# Fitting a nanobody to the helical face of SigV

How can one protein cover an oily patch while also satisfying the charges around it? That is the problem at this site on the RNA polymerase sigma factor SigV from Bacillaceae, whose helices display aromatic and aliphatic side chains among acidic and basic ones. The binder is a nanobody. All the structures and binding outcomes here come from prediction, and none has been measured.

Target sequence: MDHISLVKKAINGNEKAFESLVKIESEKLYKTAFLYVGNKDDALDVLQETIYKAFISVDQVKQPQFFSTWLTKILIRTAYDVIRRRKKIVLDGKKHGSGSHASF

Starting nanobody: QVQLQESGGGLVQAGGSLRLSCAASGSSISGVVVGWYRQAPGKEREFVAAIRSDGSTDYADSVKGRFTISRDNAKNTVYLQMNSLKPEDTAVYYCAVFPLAGGFRIYWGQGTQVTVSS

Predicted complex (target, then binder):
């Protein structure tokens, strides 16, 4: 099944089409997330949150050919959100002598 | 493989409260995103609330200030406290776990009916 046909189905609420598209994109998305967050566990969190956010908003994709760009934008925004949350955890951990999430 | 069981639905008068539970088995849900969705007759399933692995939460605009999602890791259960219920909240409520290691499949519960009478 071609990619555009899967995207059209996902936009119209087809959950299996959405899952297939995410699976197709998953290696690229993971590698991109890893570039931003620098460790496996945070990259997997970014990937999972991206899937969650994309699922609730995939009907907002106006033209099917923009799906991959749209999904990558969600992933990048999610990566920055994770970095921000991890900075908060690190600051709280420094107060108690905990380790840093900056290491990988 | 995770299995989800919703409970706590029922008939309630407008302005009332209900607490929904989503009990998980087969896998821990402490490190994952868990969401609540609802589907009214003749409508598409819509997002209600989600809780992330770090405890941060998201809500649909239509439920902000009235609904609260929470998680009890010891019981492997997620809750949806629904206050100030309105007739438009009438729906089947589903919990969902977003993809875990081993796939990109979204896991859904069977749903629990919430009916809000005027």
């Amino acid at each position: 099944m071609d990619h555009i046909s899967l995207v059209k189905k996902a936009i119209n609420g087809n959950e299996k089409a959405f899952e297939s598209l995410v699976k197709i994109e998953s290696e690229k998305l993971y590698k991109t997330a890893f570039l931003y967050v620098g460790n496996k566990d945070d990259a997997l969190d970014v990937l999972q949150e991206t899937i969650y956010k994309a699922f609730i908003s995939v009907d907002q994709v106006k033209q099917p050919q923009f799906f991959s760009t749209w999904l990558t934008k969600i992933l990048i925004r999610t990566a920055y959100d994770v970095i921000r949350r991890r900075k908060k955890i690190v600051l709280d951990g420094k107060k108690h002598g905990s380790g840093s999430h900056a290491s990988f | 493989q995770v299995q989800l069981q919703e409970s706590g639905g029922g008939l309630v008068q407008a302005g009332g409260s209900l607490r929904l539970s989503c009990a998980a088995s087969g896998s821990s849900i402490s490190g994952v995103v868990v969401g609540w969705y609802r589907q009214a007759p003749g409508k598409e399933r819509e997002f209600v609330a989600a809780i992330r692995s770090d405890g941060s939460t998201d809500y649909a605009d239509s439920v902000k200030g009235r609904f609260t999602i929470s998680r009890d890791n010891a019981k492997n259960t997620v809750y949806l406290q629904m206050n100030s219920l309105k007739p438009e909240d009438t729906a089947v409520y589903y919990c969902a776990v977003f993809p875990l290691a081993g796939g990109f499949r979204i896991y859904w519960g069977q749903g629990t009916q919430v009916t809000v009478s005027s």

Residues are numbered sequentially along each chain, without an antibody numbering scheme. Each trial alters the parent, meaning the best design so far, and is compared with it.

## The binder's loops across the helices

Trial 1. In CDR3, binder Arg105 rests against target Glu19, while Ile106 touches target Glu15, Phe18 and Phe55 and makes a backbone hydrogen bond to Glu19. What follows from swapping Arg105 to Asn and Ile106 to Asp?

Result: A large predicted loss, with no reliable placement of the binder. Removing a positive charge and adding a negative one beside glutamates probably hurts, as may losing the hydrophobic cover, but the two swaps cannot be separated.

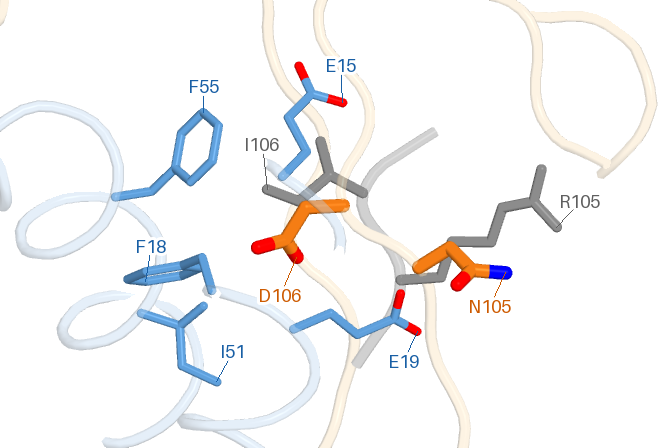
Arg105 to Asn and Ile106 to Asp, with old side chains gray, new ones orange and target residues, including Glu15, Glu19 and Phe55, blue. Here and below, any dashes link polar atoms that lie close in one sampled model; the description keeps to bonds found in a majority of the models.

Trial 2. Binder Val33, in CDR1, lies against target Gln48 and Tyr52, and its backbone hydrogen-bonds to Gln48. How does Val33 to Pro fare?

Result: It ranks far lower and yields no trustworthy complex. Proline has no backbone NH and restricts the chain's shape, so it may disturb both the hydrogen bond and valine's fit.

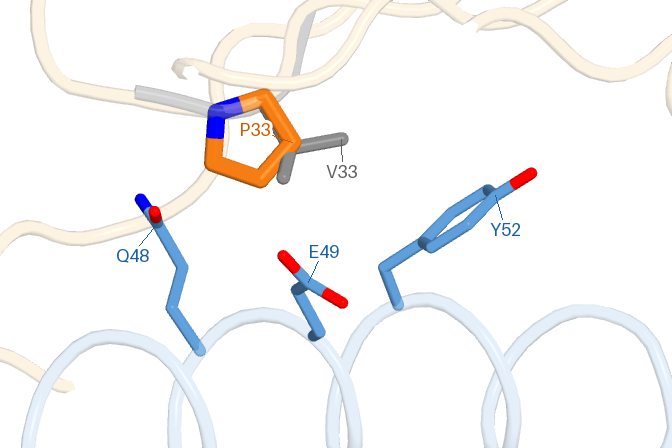
Val33 to Pro, laid onto the parent's pose, with target Gln48, Glu49 and Tyr52.

Trial 3. Binder Phe104, in CDR3, spreads over target Val22, Lys23, Ser26, Leu47 and Ile51. What does Phe104 to Tyr do?

Result: The swap is predicted to be tolerated, with no clear gain, so the parent stays. Tyrosine keeps only the contacts with Val22 and Lys23. Elsewhere, binder Arg52 loses its salt bridge to target Glu49, and binder Ile106 leaves target Glu15. The ring's full set of contacts seems dispensable.

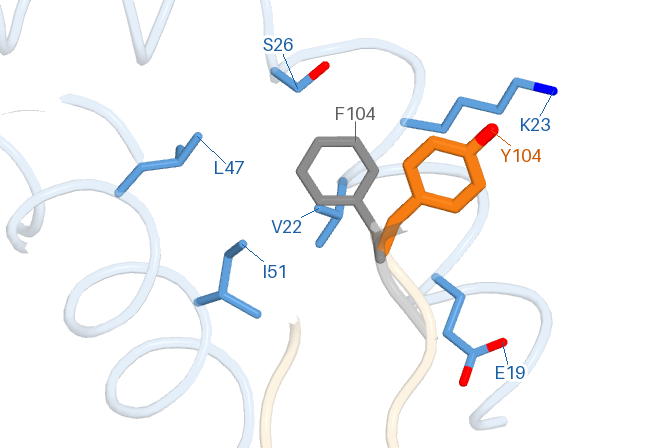
Phe104 to Tyr, with target Val22, Lys23, Ser26, Leu47 and Ile51.

Trial 4. In CDR2, binder Arg52 forms a salt bridge with target Glu49 but also sits near the like charges of target Lys53 and Arg85. What is the effect of Arg52 to Trp?

Result: It is predicted to be severely damaging, and no dependable binding mode emerges. A broad, rigid, uncharged ring probably fits this charged spot poorly.

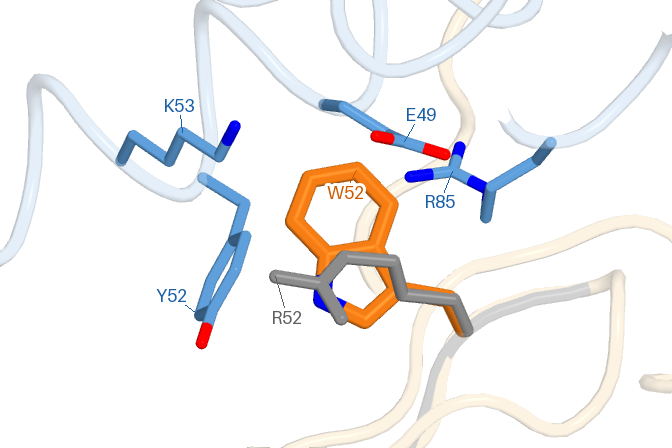
Arg52 to Trp, laid onto the parent's pose, with target Glu49, Tyr52, Lys53 and Arg85.

## Around the target's Tyr52 and Phe55

Trial 5. Binder Ser53, in CDR2, only grazes target Asp45. Binder Phe98, in CDR3, sits against target Tyr52 and Phe55, with a backbone hydrogen bond to Gln48. What happens with Ser53 to Thr and Phe98 to Tyr together?

Result: A large predicted gain, and both swaps enter the parent. Thr53 still only grazes Asp45, while Tyr98 keeps the aromatic contacts without the backbone bond. These contacts do not explain the gain, and neither swap can be credited alone.

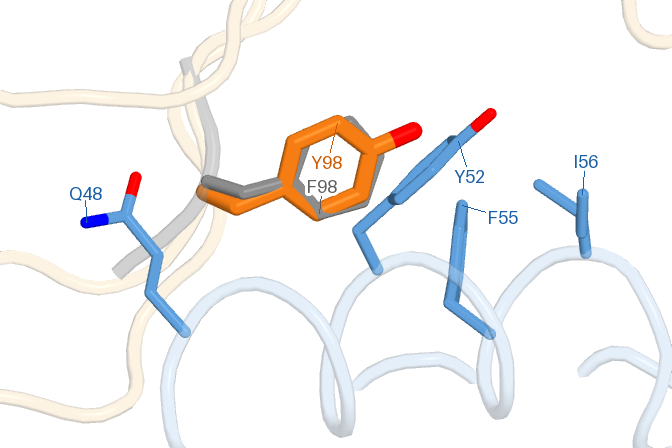
Phe98 to Tyr, with target Gln48, Tyr52, Phe55 and Ile56.

Trial 6. Binder Pro99, in CDR3, has no consistent contact with the target. Where does Pro99 to Leu rank?

Result: About level with the parent, which is kept. Leucine finds no steady partner either. Binder Thr53 gains a hydrogen bond to target Glu49, but binder Asp54 approaches that like charge, the Arg52 salt bridge breaks, and binder Arg105 leaves target Glu19. These shifts may offset one another.

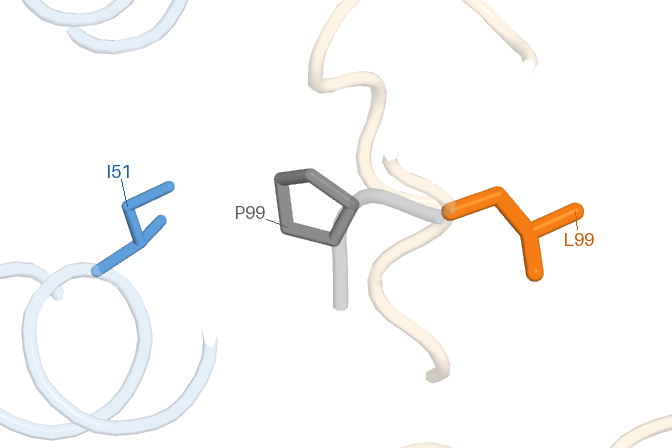
Pro99 to Leu, with target Ile51.

Trial 7. Binder Val33 still meets target Gln48 and Tyr52, and binder Phe104 touches target Val22, Lys23, Ser26 and Ile51. How does the design respond to Val33 to Ala with Phe104 to Ile?

Result: The pair is predicted to impair binding greatly, leaving the binder's position uncertain. Alanine offers less surface to Tyr52, and isoleucine branches close to the backbone. Either could be responsible.

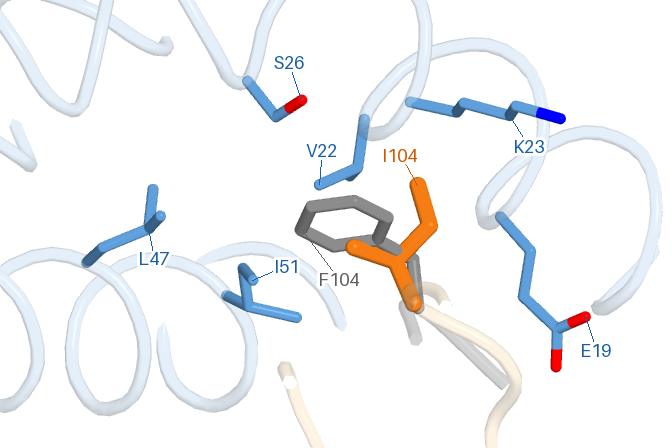
Phe104 to Ile, with target Val22, Lys23, Ser26 and Ile51.

Trial 8. Binder Ala50, in CDR2, touches target Tyr52, and binder Tyr98 touches both Tyr52 and Phe55. What comes of Ala50 to Glu with Tyr98 to Phe?

Result: The variant ranks far lower and has no credible pose. Phenylalanine at 98 was compatible with a modelled complex in the starting design, so suspicion falls on crowding a charged glutamate against the target's ring. Losing the Tyr98 hydroxyl may also contribute.

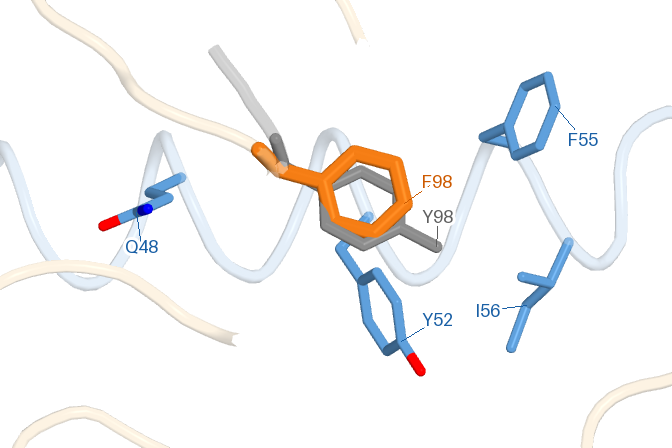
Tyr98 to Phe, with target Gln48, Tyr52, Phe55 and Ile56.

Trial 9. Binder Val33 contacts target Gln48 and Tyr52 and bonds to Gln48 through its backbone. What does Val33 to Ser do?

Result: A large predicted loss, with no convincing complex. Serine retains an ordinary backbone, so that alone seems insufficient. Taken with the proline and alanine variants, this suggests that valine's branched, nonpolar shape matters.

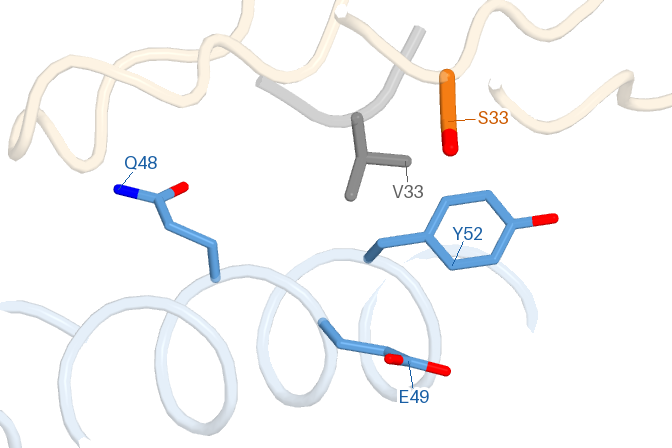
Val33 to Ser, with target Gln48, Glu49 and Tyr52.

Trial 10. Binder Asp58, in CDR2, hydrogen-bonds to target Tyr52. How does Asp58 to Lys compare?

Result: It is predicted to be highly damaging, and the binder has no secure placement. Lysine cannot accept a hydrogen bond from the tyrosine hydroxyl as aspartate can, and it may also be repelled by target Lys53.

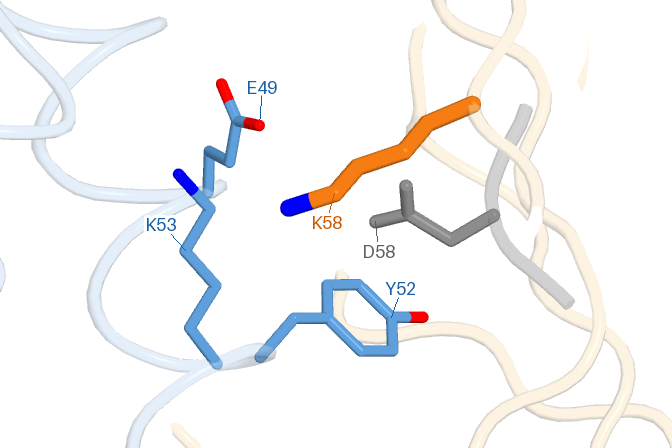
Asp58 to Lys, with target Glu49, Tyr52 and Lys53.

Trial 11. Binder Asp54, in CDR2, forms salt bridges with target Arg85 and Arg86, while binder Tyr98 lies against target Tyr52 and Phe55. What is the outcome of Asp54 to Asn plus Tyr98 to Glu?

Result: The pair ranks far lower, without a reliable complex. One swap removes the arginines' charged partner and the other puts an acid among aromatic rings. Both are plausible causes, and neither is isolated.

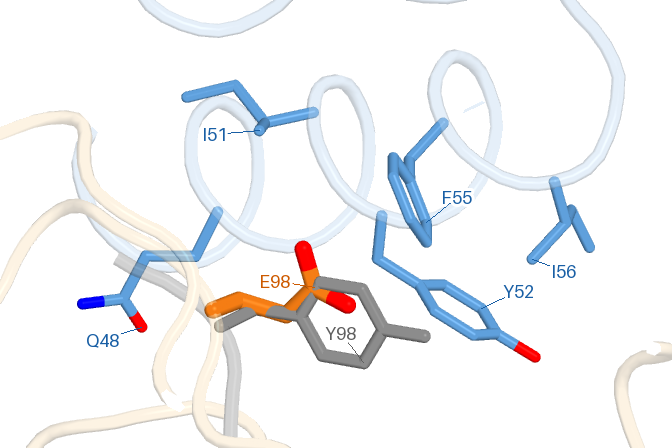
Tyr98 to Glu, with target Ile51, Tyr52, Phe55 and Ile56.

Trial 12. Binder Asp58 is hydrogen-bonded to target Tyr52 in the parent. What happens with Asp58 to Leu?

Result: A large predicted loss, and the pose is uncertain. Leucine adds no positive charge, so repulsion cannot explain both swaps at this position. The likelier common cause is removal of the carboxylate that partners Tyr52.

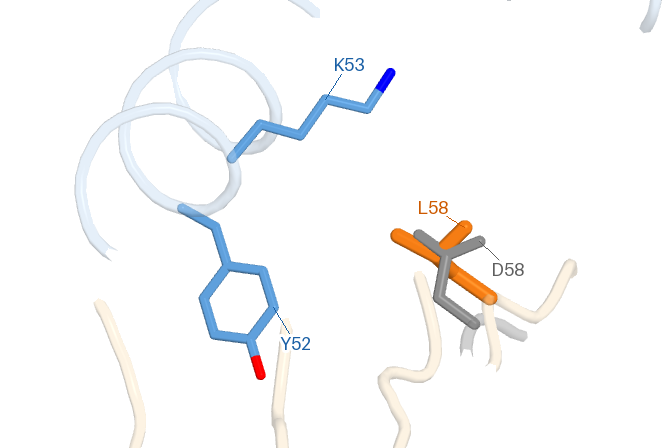
Asp58 to Leu, with target Tyr52 and Lys53.

## The rim beside the target's Gln48 and Glu49

Trial 13. Binder Arg52 touches target Glu49 and Arg85, forms a salt bridge with Glu49, and lies near the positive charges of Arg85 and target Lys53. What does Arg52 to Lys do?

Result: It is predicted to be advantageous and joins the parent. Lysine lies against target Glu49 and Tyr52, with no salt bridge and with the like charges still close. Binder Thr53 now touches target Asp45 and hydrogen-bonds to Glu49 through both backbone and side chain. Binder Val32 eases away from target Gln48, and binder Arg105 from the like charge of target Lys16. The slimmer lysine may let CDR2 settle more closely.

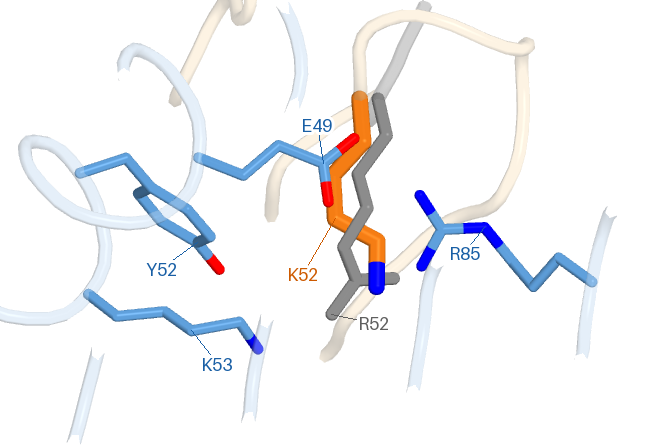
Arg52 to Lys, with target Glu49, Tyr52, Lys53 and Arg85.

Trial 14. Binder Lys52 touches target Glu49 and Tyr52, close to target Lys53 and Arg85. How does Lys52 to Thr fare?

Result: It ranks lower, so lysine stays. Threonine avoids the like charges and still meets Glu49, but no longer reaches Tyr52. Given the arginine and tryptophan results, the position seems to prefer a long, slender side chain, perhaps helped by a positive charge.

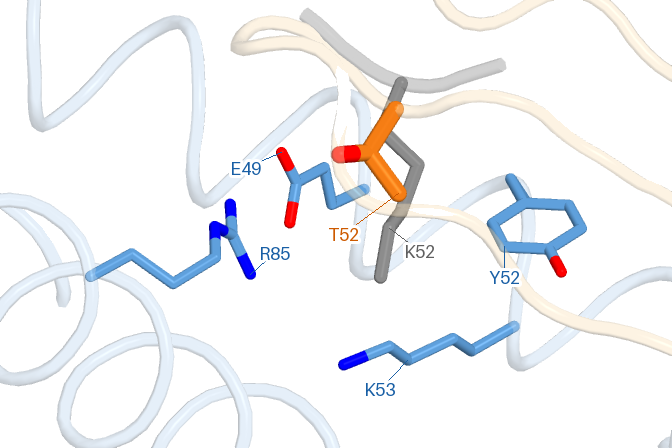
Lys52 to Thr, with target Glu49, Tyr52, Lys53 and Arg85.

Trial 15. Binder Val32, in CDR1, now only brushes target Gln48. What is the effect of Val32 to Asn?

Result: It is predicted to be tolerated, leaving the ranking about the same, and is not carried forward. Asparagine touches and hydrogen-bonds to Gln48, but binder Thr53 loses its packing and backbone bond with target Glu49. One polar contact appears to be traded for another.

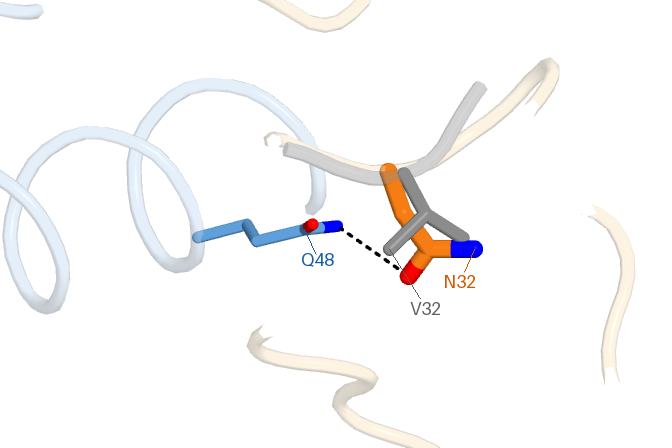
Val32 to Asn, with target Gln48.

Trial 16. Binder Phe104 covers target Val22, Lys23, Ser26 and Ile51. What follows from Phe104 to Gln?

Result: The swap is predicted to improve binding and becomes part of the parent. Glutamine only skims target Glu19 and Lys23. Meanwhile binder Pro99 and Leu100 settle onto target Ile51, and binder Ala101 replaces Leu100 against target Gln48. Removing the ring, which tyrosine retained, may let CDR3 repack. Isoleucine, tried only alongside another swap, does not test this idea.

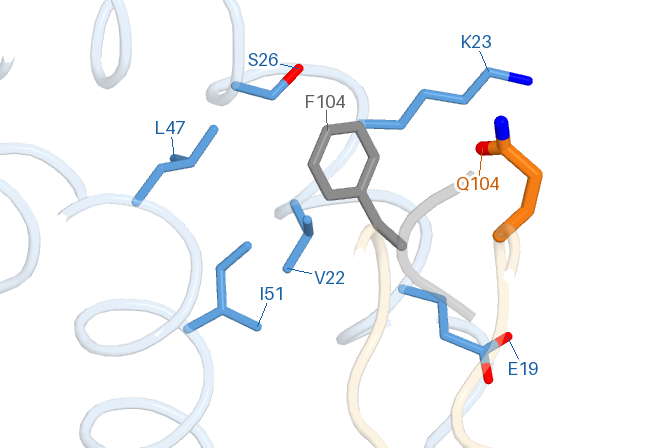
Phe104 to Gln, with target Glu19, Val22, Lys23 and Ile51.

Trial 17. Binder Thr53 touches target Asp45 and Glu49, hydrogen-bonding to Glu49 through backbone and side chain. How does Thr53 to Lys compare?

Result: A predicted loss, so threonine stays. The new lysine forms a salt bridge with Asp45 but gives up the Glu49 bonds. Binder Val32 and Tyr98 regain contacts with target Gln48, while binder Lys52, Leu100 and Ala101 lose theirs with target Tyr52, Ile51 and Gln48, respectively. The salt bridge apparently does not repay the disruption.

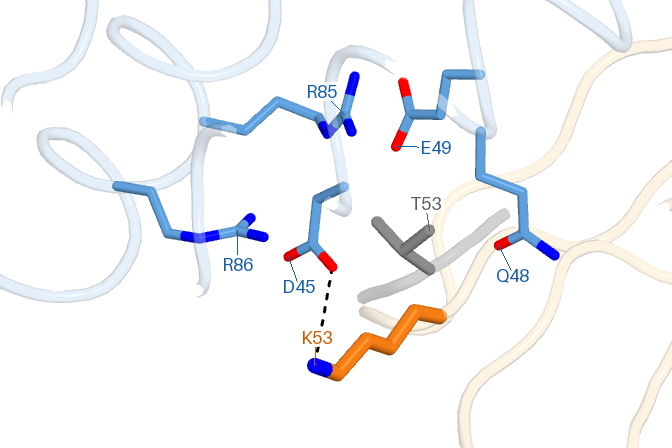
Thr53 to Lys, with target Asp45, Gln48, Glu49, Arg85 and Arg86.

## The whole interface

The best design comes from trial 16 and carries Arg52 to Lys, Ser53 to Thr, Phe98 to Tyr and Phe104 to Gln. It ranks far higher than the starting nanobody, and its interface is predicted with confidence.

Final nanobody: QVQLQESGGGLVQAGGSLRLSCAASGSSISGVVVGWYRQAPGKEREFVAAIKTDGSTDYADSVKGRFTISRDNAKNTVYLQMNSLKPEDTAVYYCAVYPLAGGQRIYWGQGTQVTVSS

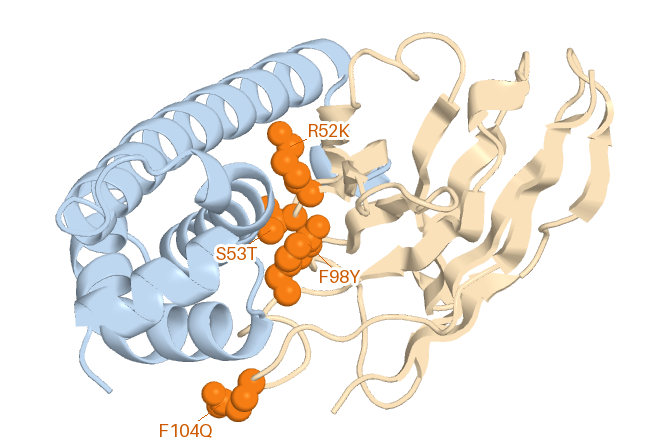
The final complex, with the target pale blue, the binder pale orange and side chains that differ from the start as orange spheres.

The predictions favor close, largely nonpolar cover for target Tyr52, Phe55 and Ile56. The binder supplies it with branched Val33, small Ala50 and aromatic Tyr98, supported by framework Tyr37 and Phe47, while the Asp58 carboxylate partners Tyr52. In CDR3, binder Leu100 covers target Val22, Leu47 and Ile51, with flexible, polar glutamine preferred to a ring at 104. Binder Ile106 and framework Trp108 meet target Glu15 and Phe55, and binder Arg105 lies against target Glu19.

At the charged rim, the predictions favor slender Lys52 and hydrogen-bonding Thr53 on the binder facing target Glu49. Binder Asp54 pairs with target Arg85 and Arg86, although its importance is not tested alone.

They disfavor proline or serine at binder position 33, tryptophan or threonine at 52, lysine at 53, and loss of the acid at 58. Acids at 50, 98 and 106 are also suspect, though each appears only in a paired swap. An added salt bridge or hydrogen bond brings no predicted gain here when it displaces the contacts around it.